Student: The target is a family 28 glycosyl transferase from Nocardioidaceae: MSPPLVAVLVGTDHHRFDRLVAWAADLQYRGVFRLHVQHGATPLPPAVPGSAMLGPGALADLLDRADAVVTHAGPGTIMDAREHGHTPIVVPRDPALGEHVDDHQLRFARFLARSGTVVTAYDAAELRARLDLAVLLGHPLPVHRAPSPTLARFEALVEDLVHR

The starting minibinder is: MTEQEKAVKIDKKYLAFYQRKFRESLKEIIPLIKKLLADMNGPEAKRIKKRMLELAALIRRYHDIIEMVKDFIKAQ

Tutor: Every structure and effect on binding we discuss is a computed prediction, not a laboratory measurement.

Student: Binder Gln4, in helix 1, makes no lasting contact with the target. Does the Gln4Lys mutant enhance predicted binding?

Tutor: No, it is unaltered. Lysine also fails to engage the target, so its charge presumably has no partner. The parent sequence, our best design so far, changes only when a mutant improves on it.

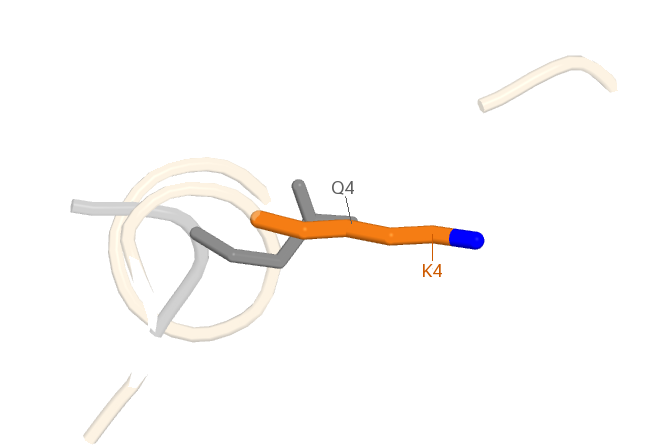
Gln4Lys, with the old side chain gray and the new one orange; target residues, blue in other close-ups, are too distant to draw. Dashes in these pictures mark polar contacts in a single prediction; the discussion ignores those that don't recur across predictions.

Student: Binder Ile10 rests against target Asp102 and His104. Would Ile10His bind less well than the parent sequence?

Tutor: No, it is predicted to bind about as well. Histidine gives up both contacts, while binder Phe72 picks up target His104. Either isoleucine contributes little or the new contact compensates.

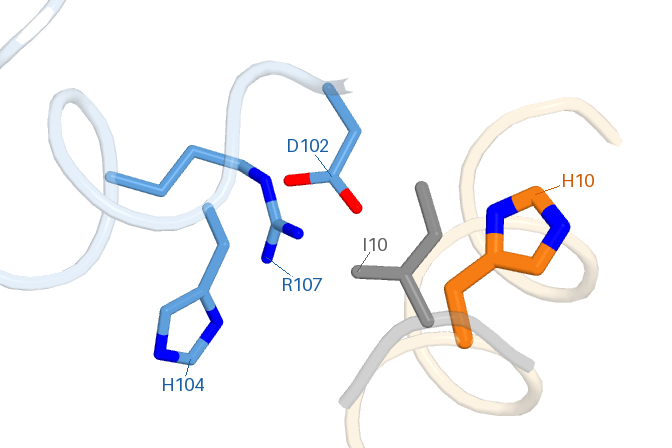
Ile10His with target Asp102, His104 and Arg107.

Student: Further along helix 1, Ile33 touches target Phe154. Any binding penalty from Ile33Arg?

Tutor: None predicted, and no bonus either. Arginine lies against target Leu161 instead, as does binder Met40, while binder Met52 loses target Val158 and Val162. Arginine's long carbon stem may partly stand in for a hydrophobic residue.

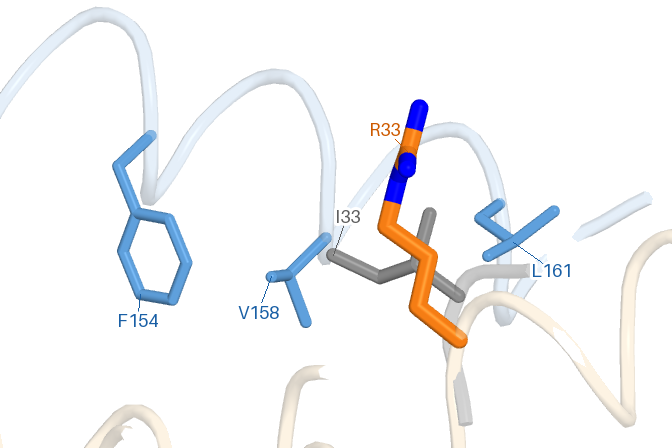
Ile33Arg with target Phe154, Val158 and Leu161.

Student: In binder helix 2, Glu67 leans on target Arg145. Does Glu67Val reduce affinity?

Tutor: No, it leaves predicted affinity as is. Valine hardly reaches that arginine, which suggests the contact is dispensable.

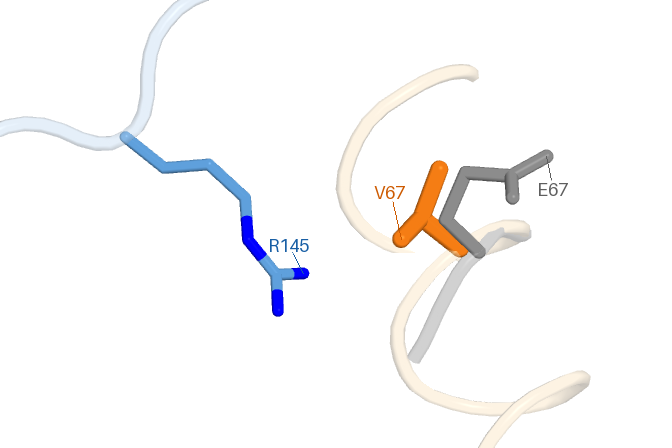
Glu67Val with target Arg145.

Student: Binder Tyr18, in helix 1, sits against target Pro75. Is binding impaired by Tyr18His?

Tutor: No, modelled binding is preserved. The smaller ring only grazes the proline, so close packing here seems unnecessary.

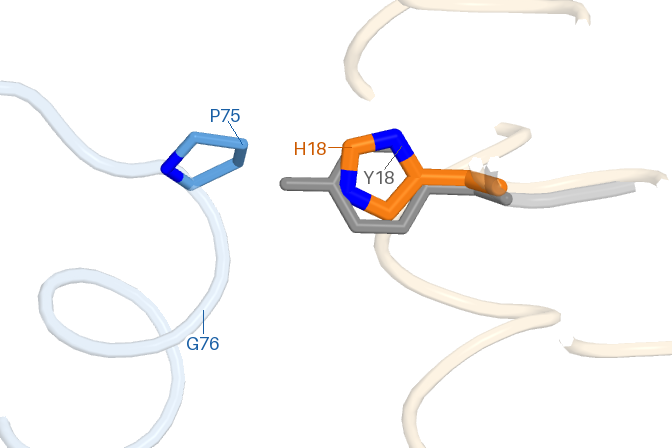
Tyr18His with target Pro75 and Gly76.

Student: Near the binder's C-terminus, Ala75 touches target Phe111. Does Ala75Ser enhance binding?

Tutor: No, predicted binding is unaltered. Serine keeps the contact, probably because it is nearly as small as alanine.

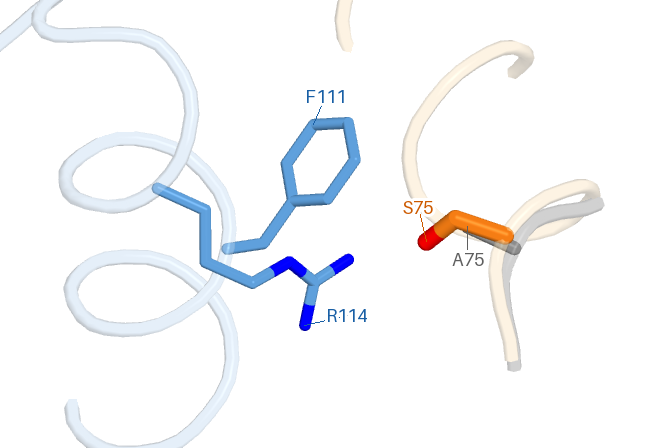
Ala75Ser with target Phe111 and Arg114.

Student: Binder Phe72, in helix 2, nestles among target Arg107, Phe108 and Phe111. Would Phe72Tyr bind less well?

Tutor: No, about as well in the prediction. Tyrosine keeps those neighbours and adds a hydrogen bond to target Arg107, while binder Ile10 loses target His104. The shared aromatic ring probably does the useful work.

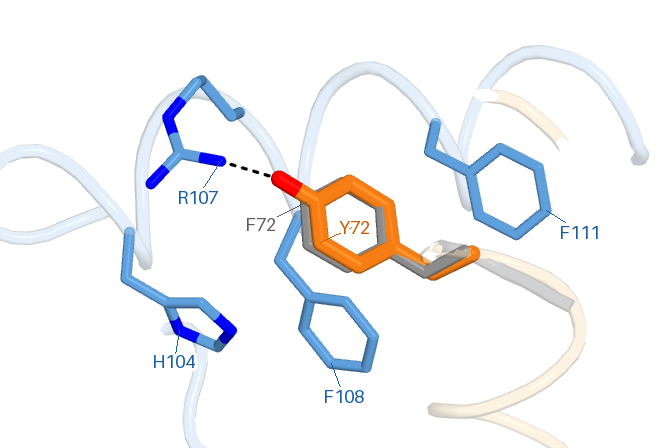
Phe72Tyr with target His104, Arg107, Phe108 and Phe111.

Student: Back to binder Tyr18, against target Pro75. Any penalty from Tyr18Phe?

Tutor: None is computed, nor any bonus. The ring still meets the proline, so the hydroxyl appears expendable. Binder Tyr14 also loses its hydrogen bond to target Asp102 at no evident cost.

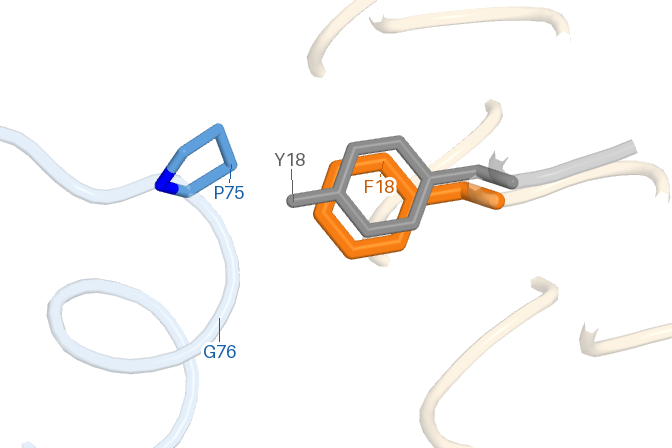
Tyr18Phe with target Pro75 and Gly76.

Student: Binder Ala56, in helix 2, just brushes target Val158. Does Ala56Lys reduce affinity?

Tutor: No, it raises predicted affinity, and the replacement joins the parent sequence. Lysine lies along target Glu155, Val158 and Glu159 and forms a salt bridge with Glu159, although binder Ile65 loses target Met79. The likely reason is that its stem covers helix surface beyond alanine's reach, while its positive tip complements the acidic patch.

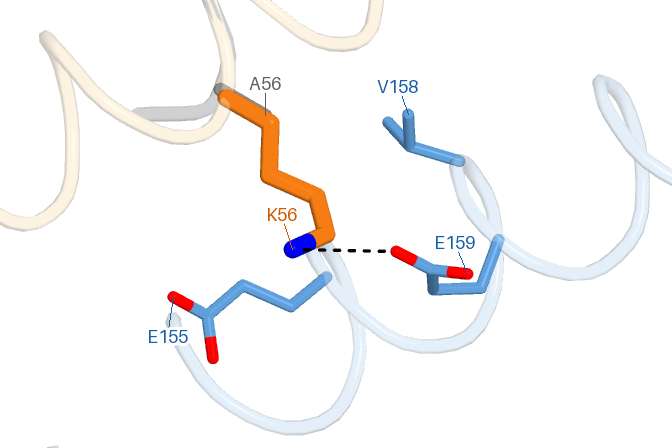
Ala56Lys with target Glu155, Val158 and Glu159.

Student: Binder Phe17, in helix 1, has no consistent partner on the target. Is binding impaired by Phe17Ser?

Tutor: No, predicted binding matches that of the new parent sequence. Serine has no partner either, so this position seems to lie outside the interface.

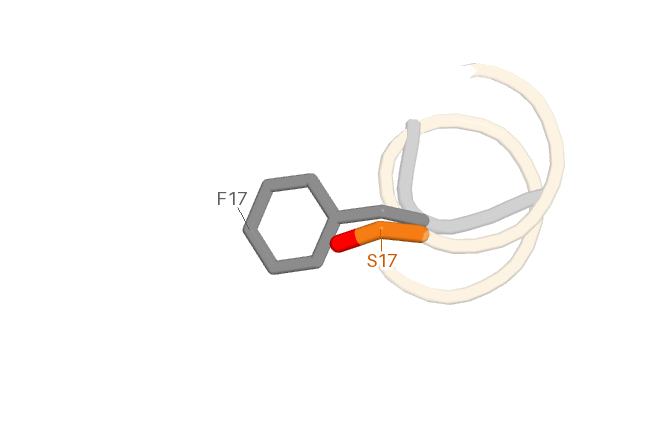
Phe17Ser, with no target residue near enough to draw.

Student: Met40, in the binder's loop, rests on target Arg164. Does Met40Glu enhance binding?

Tutor: No, computed binding is unaltered. Glutamate forms a salt bridge with that arginine, but binder Lys49 loses its hydrogen bond to the same residue's backbone. The changes may cancel.

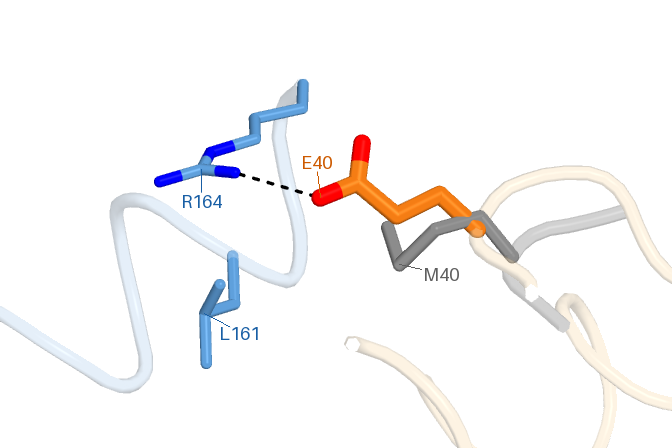
Met40Glu with target Leu161 and Arg164.

Student: Binder Asp71, in helix 2, touches target Phe111 and forms a salt bridge with target Arg145. Would Asp71Trp bind less well?

Tutor: No, it is expected to bind about as well. Tryptophan contacts target Phe111, Leu112 and Ser115, while binder Arg60 gains target Leu151 and binder Ile65 regains target Met79. The extra packing may only repay the lost salt bridge.

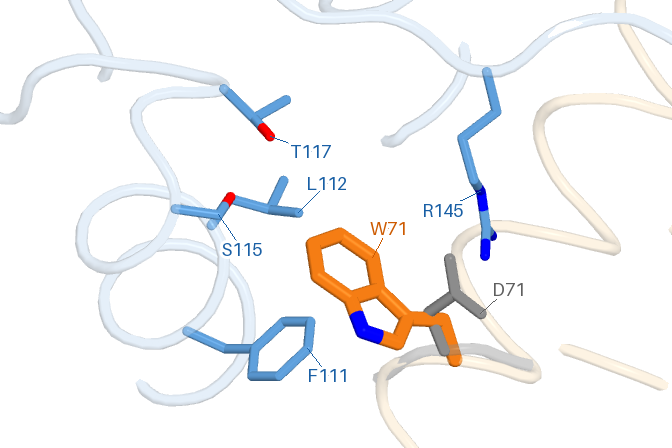
Asp71Trp with target Phe111, Leu112, Ser115, Thr117 and Arg145.

Student: In the current parent sequence, Glu67 both touches target Arg145 and forms a salt bridge with it. Any penalty from Glu67Asp?

Tutor: Neither penalty nor bonus is predicted. The shorter aspartate loses the bridge and scarcely meets the arginine, while binder Ile65 regains target Met79. This charge pair apparently adds little.

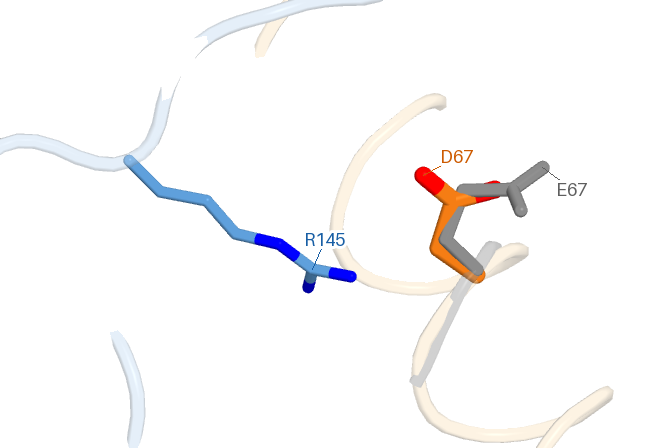
Glu67Asp with target Arg145.

Student: Binder Asp11, in helix 1, forms a salt bridge with target Arg107. Does Asp11Met reduce affinity?

Tutor: No, it raises predicted affinity, so Met11 joins Lys56 in the parent sequence. Methionine trades the bridge for contact with target Phe108. Covering an aromatic surface may be worth more than a charge pair that competes with water.

Other contacts shift too and may contribute. Binder Ala7 meets target His104, and binder Glu3 comes near the similarly charged target Asp103. Binder Tyr14 leaves target Asp102 and His104 for target Pro75, which binder Tyr18 releases.

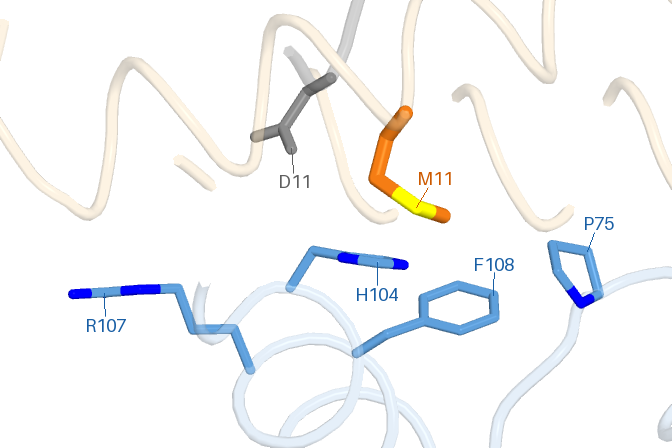
Asp11Met with target Pro75, His104, Arg107 and Phe108.

Student: Binder Asp64, in helix 2, touches target Met79 and sits near another negative charge, target Glu83. Is binding impaired by Asp64Asn?

Tutor: No, it is preserved in the prediction. Asparagine keeps the methionine contact and removes the like-charge pairing, so any repulsion is probably mild.

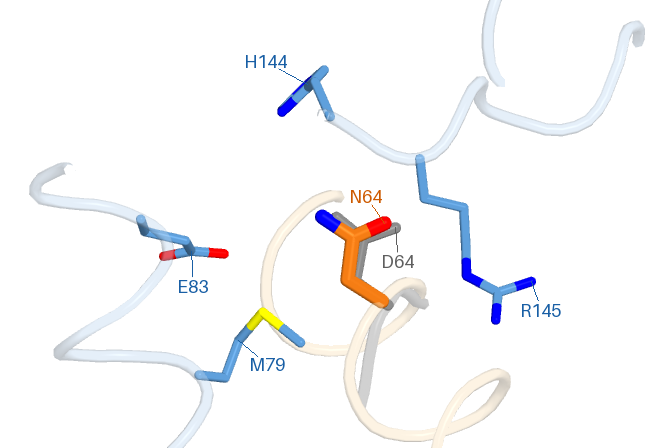
Asp64Asn with target Met79, Glu83, His144 and Arg145.

Student: Binder Phe72 still sits among target Arg107, Phe108 and Phe111. Does Phe72Met enhance binding?

Tutor: No, it greatly reduces predicted binding, so Phe72 stays. Methionine contacts target Leu112 and Thr117 instead. Binder Ala7 leaves target His104 and joins binder Met11 against target Phe111, binder Ile10 meets target Arg107, and binder Arg61 loses target Glu83. Such widespread changes suggest that the whole binder shifts. Since tyrosine is tolerated in the starting design, a flat aromatic ring probably anchors this region as a flexible chain cannot.

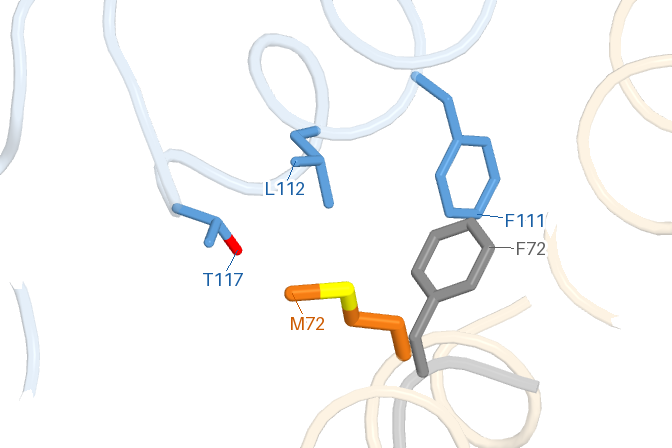
Phe72Met, with the old binder laid onto the new pose, beside target Phe111, Leu112 and Thr117.

Student: Binder Gln4 now grazes target Arg107. Would Gln4Lys bind less well than this parent sequence?

Tutor: No, it is again predicted to bind about as well. Lysine likewise only skims the arginine, probably too lightly for its charge to matter, and binder Met11 gains contact with target His104.

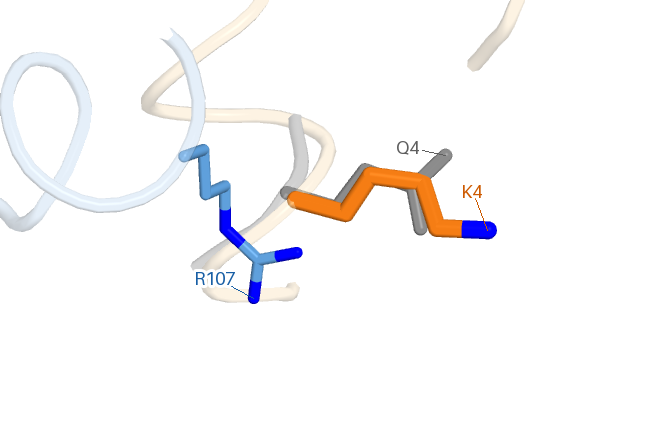
Gln4Lys with target Arg107.

Student: Binder Glu67 still lies against target Arg145. Any penalty from Glu67Leu?

Tutor: None predicted, and no bonus. Leucine keeps that contact, while binder His63 meets target Pro147 and hydrogen-bonds to the backbone of target Ser148. With valine and aspartate also tolerated, this position seems undemanding.

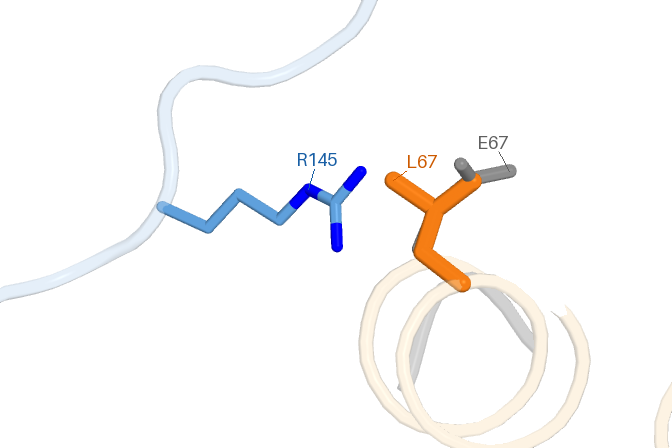
Glu67Leu with target Arg145.

Student: Binder Lys56 lies along target Glu155, Val158 and Glu159, forming a salt bridge with Glu159. Does Lys56Glu reduce affinity?

Tutor: Yes, it reduces predicted affinity, so Lys56 stays. Glutamate touches the same residues but loses the bridge and puts a negative charge beside both target glutamates. This suggests that charge matters here, beyond simply filling the space.

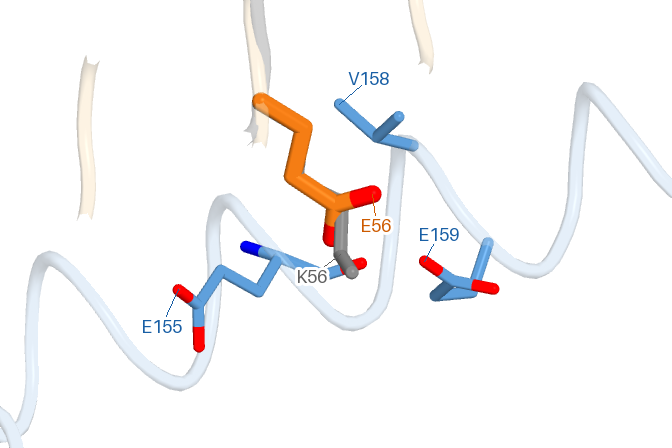
Lys56Glu with target Glu155, Val158 and Glu159.

Student: Which design comes out best overall?

Tutor: The one carrying Ala56Lys and Asp11Met, which has a confidently modelled interface and is predicted to bind better than the start: MTEQEKAVKIMKKYLAFYQRKFRESLKEIIPLIKKLLADMNGPEAKRIKKRMLELKALIRRYHDIIEMVKDFIKAQ

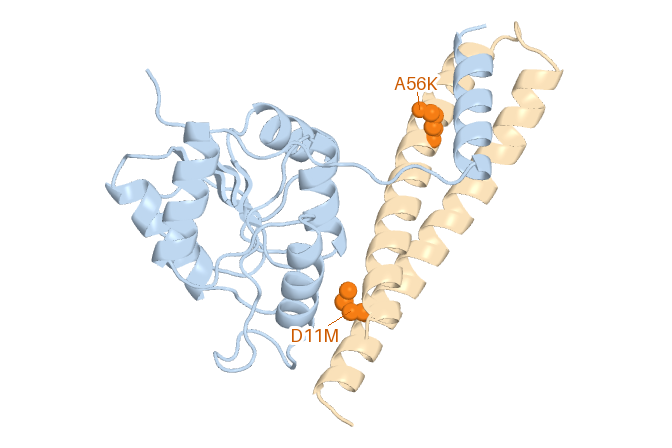
The final complex, with the target pale blue, the binder pale orange, and the Asp11Met and Ala56Lys side chains as orange spheres.

Student: What does this target want from a binder?

Tutor: The predictions favor an aromatic ring at binder position 72, against target Arg107, Phe108 and Phe111, and a hydrophobic side chain such as methionine at 11, also against Phe108. At 56 they favor a long, positive side chain facing target Glu155 and Glu159.

Other modelled contacts look worth keeping, though no replacement tests them. Binder Met68 sits among target Pro75, Ile78, Met79, Phe108 and Leu112. Binder Leu26, Ile29, Leu36, Leu37, Met52 and Leu53 cover the hydrophobic stripe of target Phe154, Val158, Leu161 and Val162. Binder Arg60 and Arg61 pair with target Glu155 and Asp80, respectively.

Binder positions 4, 17, 18 and 67 appear permissive, and a new salt bridge or hydrogen bond does not by itself ensure a predicted gain. Above all, the predictions favor avoiding a negative charge at 56 and the loss of the aromatic ring at 72.